Q: What is the starting design, and how does it sit on its target?
The target, a bacterial cytoplasmic protein or one domain of it: MEQAEKTGKKVVLFAFRGDVSCFVHVLLNAIDYREKGYEAKVVLEGEATKLVAQLAKADNPMHALFEKTKALGLFAGVCRACSHVLGSQEACVAEGMVLLDDMHGHPGMARYSEEGYSILIF
The starting minibinder: SDDKLSKEEQEILVDAFLKFYREFRRNGGRDEEGIRRRFVEYLKETFGVSEAEAERLWRFFAKFMS

Here is the predicted structure of the unmutated complex.
């Protein structure tokens, strides 16, 4: 499929919920934005950081979607503080996720606003 | 189990998600049955899967789109 010409528009999708169906929507939208020429990024926060271990399993029905999202370079990273507290950090690192901590151990949203991103929260 | 997909089935499902996501979000409440029929036909024609396999993949698609 031919990628649309870049629009100059930027979007970051913050995933907080640990619900896999909700997270599937995050990934599909990130890919759709990328296909439409947006610079798109996904940040995993809160309970969503626990989904990495689940989706990393080869027999998870959404594993290929997770791997496609990684292969497209769409994951900006995961919250360092939340993944530590929730016990999900080792799995996140094993999957090559960057640990984000620019706002007191958490990924800051204001930084994205200052860089011209539209911020979507899930 | 009913929640398992082979690697090949997962890849087919990813393609189907990318093809049908917008249509389902836009029209799924008004024409879900029409979308299902086009989904099933697309999988059969594109990937050579049986109707039963395509219907099974539709159930995964619809589950995660709800």
């Amino acid at each position: 499929m031919e990628q649309a010409e870049k629009t100059g528009k930027k979007v970051v999708l913050f995933a907080f919920r640990g619900d896999v169906s909700c997270f599937v929507h995050v990934l599909l939208n990130a890919i759709d934005y990328r296909e439409k020429g947006y610079e798109a990024k996904v940040v995993l926060e809160g309970e969503a950081t626990k989904l990495v271990a689940q989706l990393a399993k080869a027999d998870n029905p959404m594993h290929a979607l997770f791997e496609k999202t990684k292969a497209l370079g769409l994951f900006a990273g995961v919250c360092r503080a939340c993944s530590h507290v929730l016990g999900s950090q080792e799995a996140c690192v094993a999957e090559g996720m960057v640990l984000l901590d620019d706002m007191h151990g958490h990924p800051g949203m204001a930084r994205y606003s200052e860089e011209g991103y539209s911020i979507l929260i899930f | 189990s009913d929640d398992k997909l082979s690697k090949e089935e997962q890849e087919i499902l990813v393609d189907a998600f990318l093809k049908f996501y917008r249509e389902f979000r836009r029209n799924g409440g008004r024409d879900e049955e029409g979308i299902r029929r086009r989904f099933v036909e697309y999988l059969k024609e594109t990937f050579g899967v049986s109707e039963a396999e395509a219907e099974r993949l539709w159930r995964f698609f619809a589950k995660f789109m709800s």

A: All structures and binding effects here are computed, not measured. The binder's first helix lays Val14, Phe17, Leu18 and Tyr21 across a largely nonpolar target surface that includes Leu28, Ile31, Met62, Ala64 and Leu65. On the same helix, Gln10 hydrogen-bonds to the target's backbone and Arg22 pairs with target Asp32. The binder's third helix adds Phe60 and Phe64, and its Leu5 rests on target Pro61.

Q: What happens when binder Met65, in the third helix, goes to Trp?

A: Predicted affinity falls. Methionine only grazes target His25 and Leu28, and the mutant has no reliable placement, so contacts cannot explain the loss. The starting design remains the parent, the best so far on which each mutant is built.

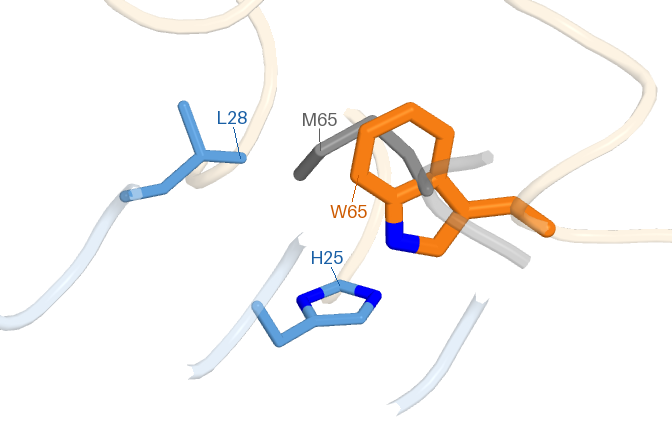
Met65 to Trp near target His25 and Leu28, with the old side chain gray, the new one orange and target residues blue. These views use one predicted model apiece and draw its polar contacts as dashes; the description keeps to bonds found in a majority of the models.

Q: And Arg22 to Lys?

A: This is predicted to be neutral. Lysine keeps both the salt bridge to target Asp32 and the like charge near target Lys36. The parent stays.

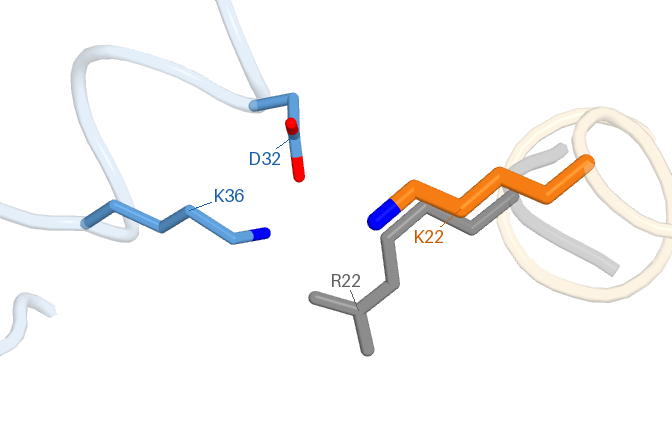
Arg22 to Lys, with target Asp32 and Lys36.

Q: What about Tyr21 to Asp?

A: The modelled interaction gets much weaker. Tyrosine lies against target Leu28 and Asn29 and hydrogen-bonds to the latter. The mutant cannot be placed with confidence, but a short, charged side chain is probably a poor cover for leucine.

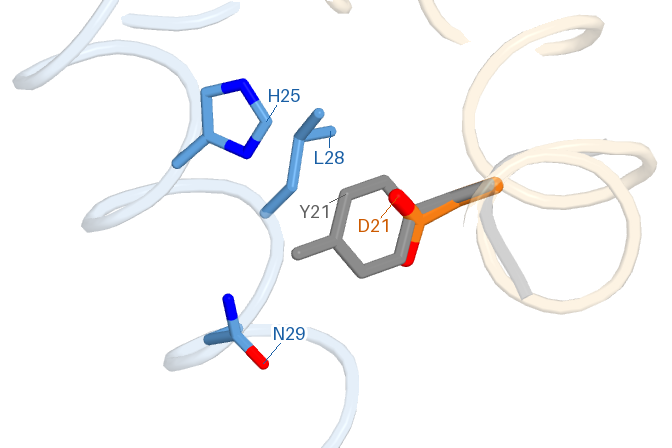
Tyr21 to Asp, laid onto the parent's pose, with target His25, Leu28 and Asn29.

Q: How does Val14 to Ala fare?

A: It is expected to be a much weaker binder. Valine nestles against target Ala64 and Leu65. The mutant's position is uncertain, though losing two methyl groups plausibly leaves a gap there.

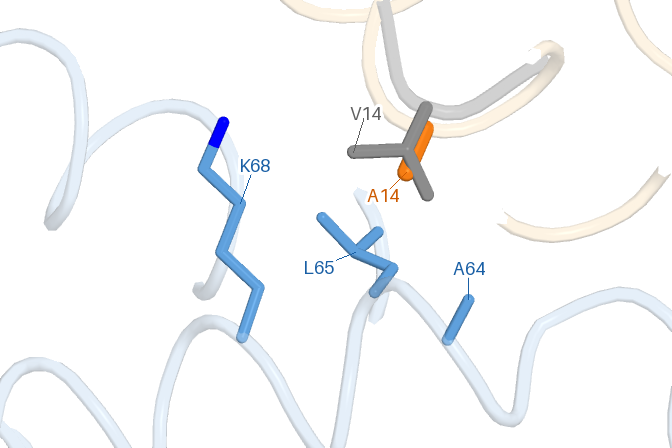
Val14 to Ala, with target Ala64, Leu65 and Lys68.

Q: And Tyr21 to Glu?

A: Predicted affinity falls, though less than with aspartate, and again no dependable pose emerges. Both acids give up the ring on target Leu28 and may bring negative charge too near target Asp32. Tyrosine stays.

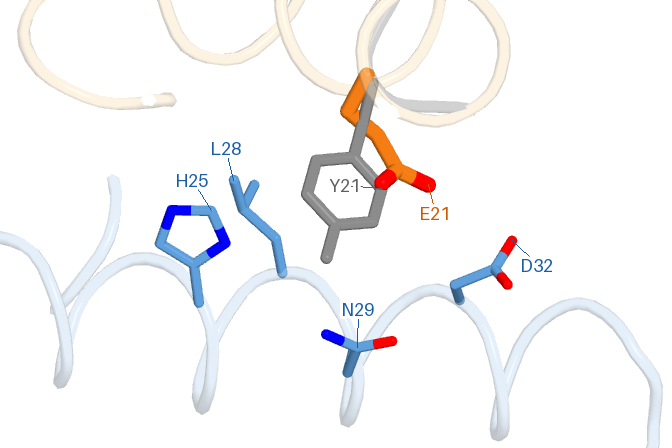
Tyr21 to Glu, laid onto the parent's pose, with target His25, Leu28, Asn29 and Asp32.

Q: What does Phe17 to Met do?

A: The modelled interaction gets much stronger. Methionine keeps phenylalanine's contacts with target Leu28 and Met62 and also reaches target Leu65. Binder Leu18 and Met65 now settle on target Leu28, while binder Phe64 gains target Pro61 and loses target Ser21. A flexible chain may fit this nonpolar patch better than a rigid ring. This mutant becomes the parent.

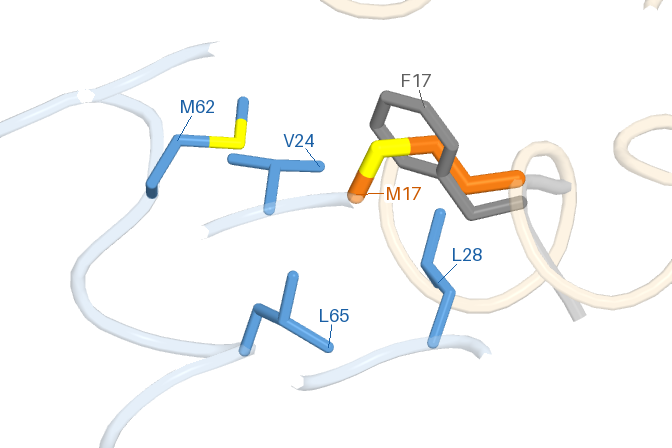
Phe17 to Met, with target Val24, Leu28, Met62 and Leu65.

Q: What about the binder's Arg25 to Lys?

A: Predicted affinity holds about level. Arginine touches target His25 in the starting design but has no consistent partner in this parent. Lysine contacts and hydrogen-bonds to that histidine, to no evident benefit, and is not kept.

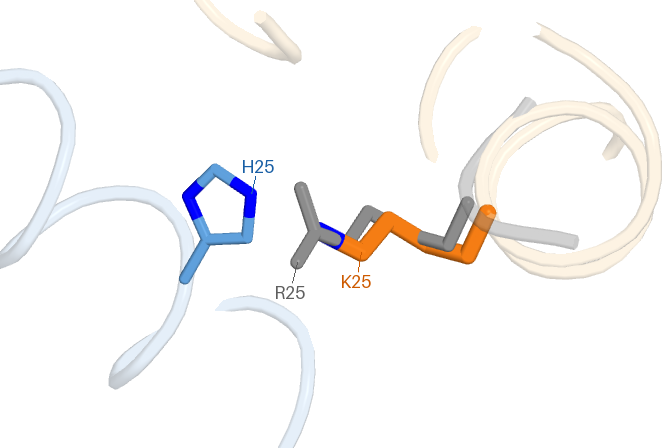
Arg25 to Lys, with target His25.

Q: And Gln10 to Lys?

A: The mutation is predicted to be strongly deleterious. Glutamine hydrogen-bonds to the backbone of target Ala58, Asn60 and Ala64, and lies against target Pro61 and Ala64. The mutant has no trustworthy pose. An amide both donates and accepts hydrogen bonds, whereas lysine only donates, which may matter here.

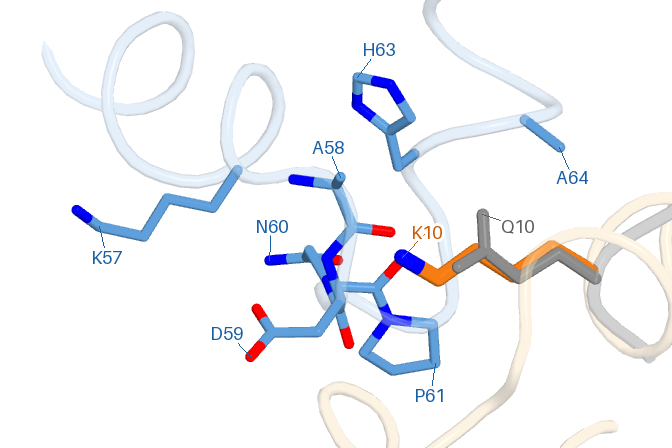
Gln10 to Lys, laid onto the parent's pose, with target Ala58, Asn60, Pro61 and Ala64.

Q: How about Gln10 to Phe?

A: Predicted affinity falls steeply, and the binder's placement is unresolved. A phenyl ring cannot replace glutamine's hydrogen bonds and may be too bulky beside the target's loop.

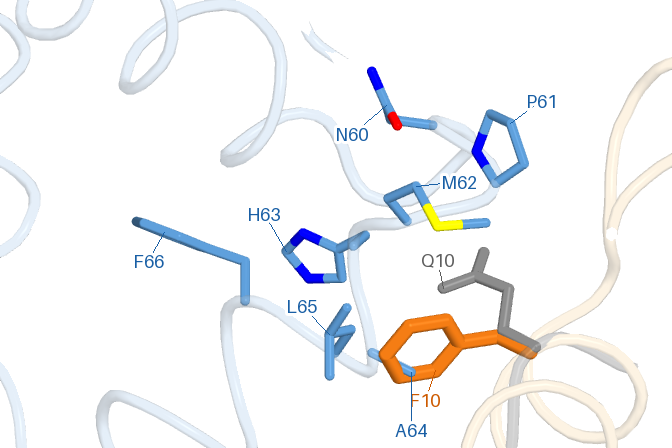
Gln10 to Phe, laid onto the parent's pose, with target Asn60, Pro61 and Ala64.

Q: What comes of Tyr21 to Phe?

A: This mutant is expected to be a stronger binder. In the current parent, tyrosine touches only target Leu28, without its earlier hydrogen bond. Phenylalanine meets target Leu28, Asn29 and Asp32, suggesting that the ring is what counts and sits better without the hydroxyl. The new parent carries Met17 and Phe21.

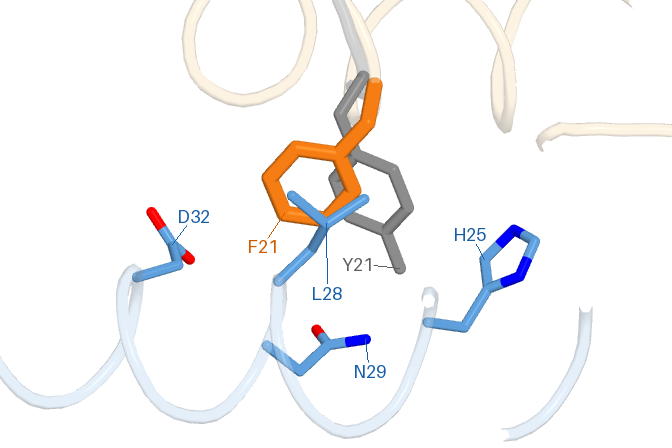
Tyr21 to Phe, with target His25, Leu28, Asn29 and Asp32.

Q: And Gln10 to Arg?

A: The modelled interaction gets far weaker. Arginine keeps the backbone bonds to target Ala58 and Asn60 and touches target Asp59 and Pro61, but loses target Ala64 altogether. Binder Leu13 gains target Met62, yet binder Leu5 and Phe60 leave target Pro61, and Phe21 leaves target Asn29. The longer side chain seems to unseat its neighbours.

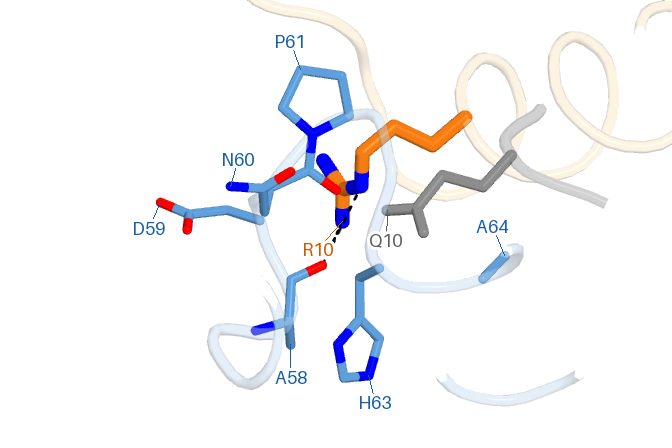
Gln10 to Arg, with target Ala58, Asp59, Asn60, Pro61 and Ala64.

Q: What about Ser66 to His, at the binder's C-terminus?

A: It is predicted to be neutral. Serine just brushes target Ser21, and histidine finds no lasting contact, so the parent stays.

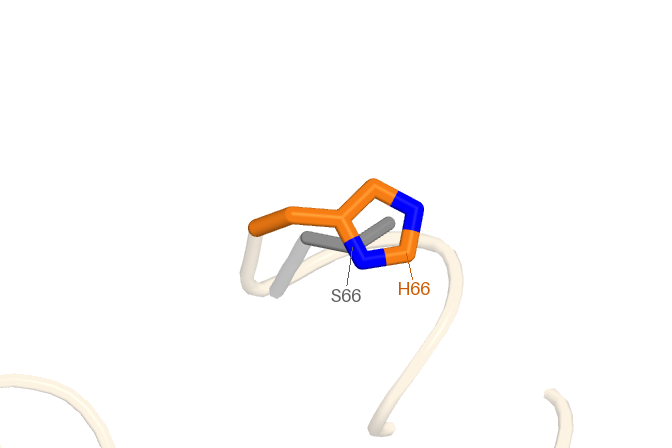
Ser66 to His, with no target residue close enough to be drawn.

Q: How does Leu18 to Lys fare?

A: Predicted affinity falls sharply. Leucine rests on target Leu28, Ile31 and Lys68. Lysine trades that packing for a salt bridge to target Glu35 and puts its charge near target Lys68. Neither the bridge nor a new backbone hydrogen bond between binder Leu5 and target Asp59 appears to repay the lost nonpolar fit.

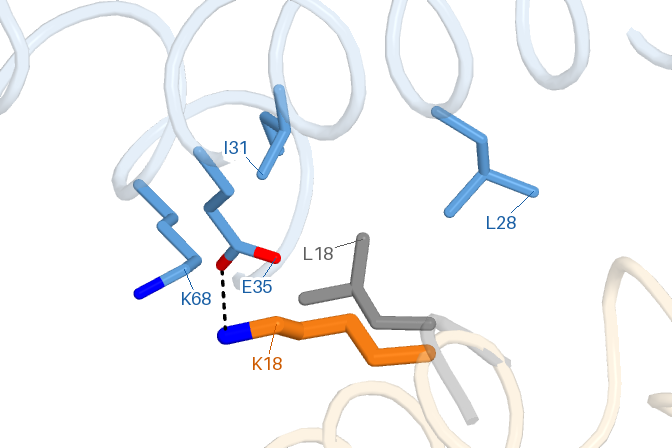
Leu18 to Lys, with target Leu28, Ile31, Glu35 and Lys68.

Q: And Leu18 to Trp?

A: It is expected to be a far weaker binder. Of leucine's partners, tryptophan keeps only target Ile31. Binder Phe21 loses target Asn29, while binder Leu5 bonds to the backbone of target Asp59 and Leu13 picks up target Met62. Both replacements for Leu18 lose target Leu28, so shape probably matters as well as nonpolar character.

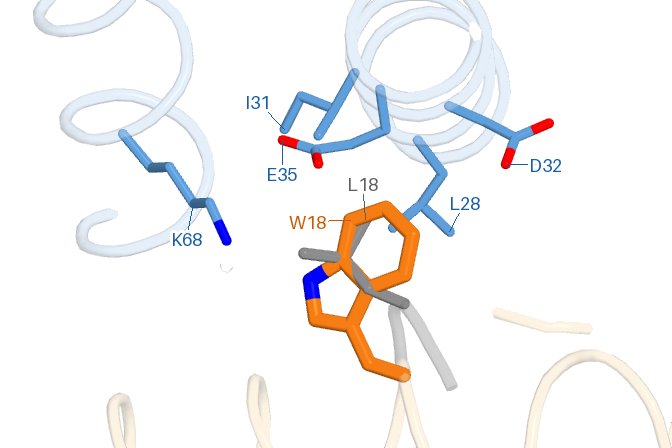
Leu18 to Trp, with target Leu28, Ile31, Glu35 and Lys68.

Q: What does Gln10 to Leu do?

A: This is predicted to be highly deleterious, with no convincing pose. Leucine is close to glutamine in size but has no polar tip. With lysine, phenylalanine and arginine also faring badly, the site seems to need an amide's bonding pattern and reach.

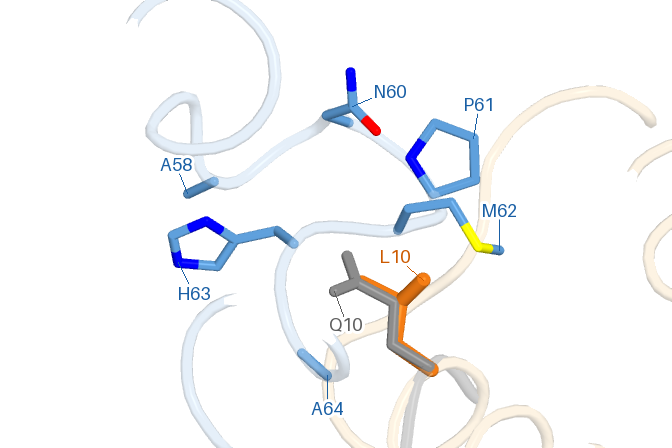
Gln10 to Leu, laid onto the parent's pose, with target Ala58, Asn60, Pro61 and Ala64.

Q: What about Arg22 to Met?

A: The modelled interaction is about as strong as before. Arginine lies against target Asp32 and forms a salt bridge with it, while methionine has no regular partner. Relief from repulsion by target Lys36 may offset that loss.

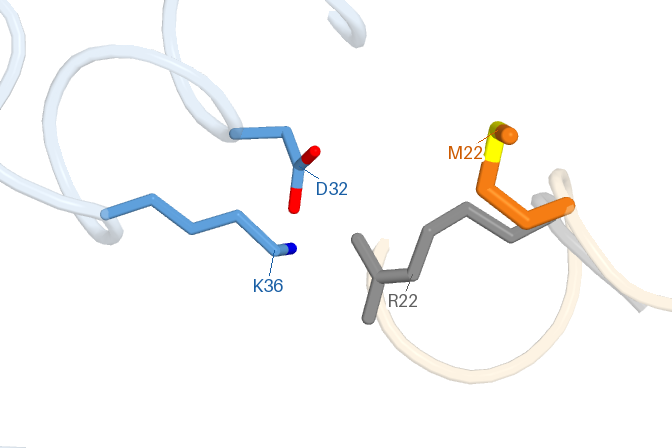
Arg22 to Met, with target Asp32 and Lys36.

Q: And Arg22 to Ala?

A: Predicted affinity is again essentially unchanged, although alanine makes no stable contact. Since lysine, methionine and alanine all match arginine, the bridge to target Asp32 likely gives little net benefit. The parent keeps Arg22.

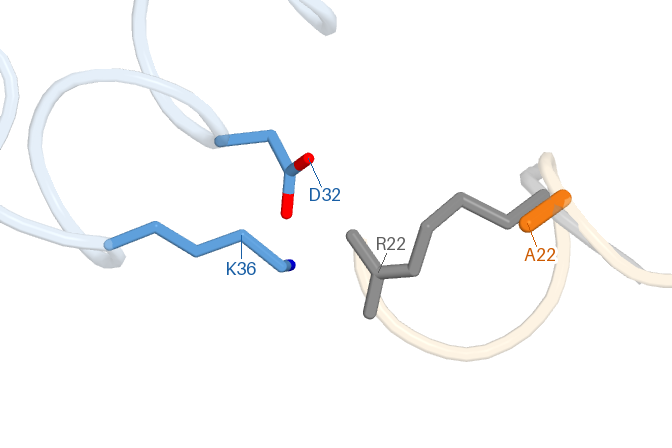
Arg22 to Ala, with target Asp32 and Lys36.

Q: What happens with the binder's Phe64 to Ala?

A: Predicted affinity rises. Phenylalanine touches target Val20, Val24, Pro61 and Met62. Alanine keeps only Met62 and gains a hydrogen bond to target Ser21 involving the backbone, while binder Leu18 loses target Lys68. Removing the ring may let the third helix sit more comfortably, though the contacts alone do not establish that. The mutation is kept.

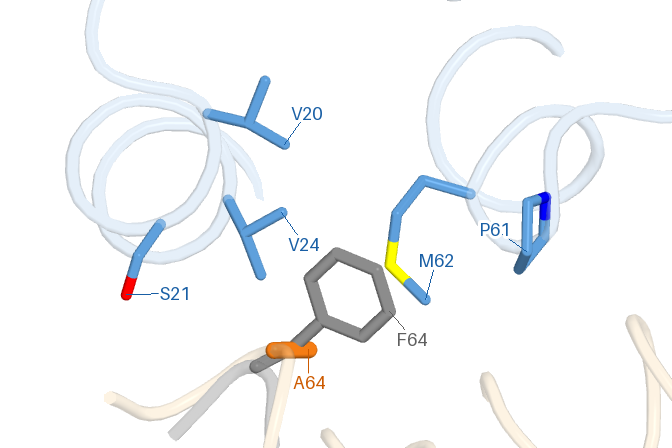
Phe64 to Ala, with target Val20, Ser21, Val24, Pro61 and Met62.

Q: Which design is best overall?

A: The one combining Phe17 to Met, Tyr21 to Phe and Phe64 to Ala. It is expected to be a much stronger binder than the start, and its interface is confidently modelled, including a salt bridge from binder Lys4 to target Asp59.
Its sequence: SDDKLSKEEQEILVDAMLKFFREFRRNGGRDEEGIRRRFVEYLKETFGVSEAEAERLWRFFAKAMS

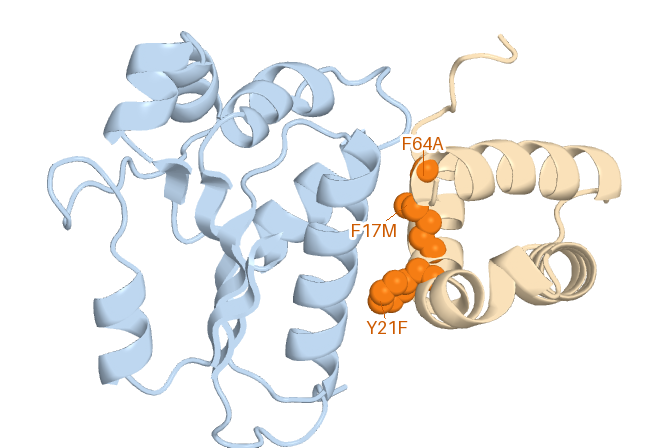
The whole final complex, target pale blue and binder pale orange, with the side chains that differ from the start as orange spheres.

Q: What does this target want from a binder?

A: The predictions favor a first helix that pairs a precise polar anchor with well-fitted nonpolar side chains. Binder Gln10 supplies the anchor, bonding to the backbone of target Ala58, Asn60 and Ala64. Val14 covers target Ala64 and Leu65, flexible Met17 spans target Leu28, Met62 and Leu65, Leu18 fits target Leu28 and Ile31, and the Phe21 ring lies on target Leu28 and Asn29. In the binder's third helix, small alanine is preferred to phenylalanine at 64.

Binder positions 22, 25 and 66 tolerate the changes tried, and an added salt bridge or hydrogen bond does not guarantee a gain. The predictions argue against replacing Gln10, shrinking Val14, putting lysine at 18 or an acid at 21, and introducing tryptophan at 18 or 65.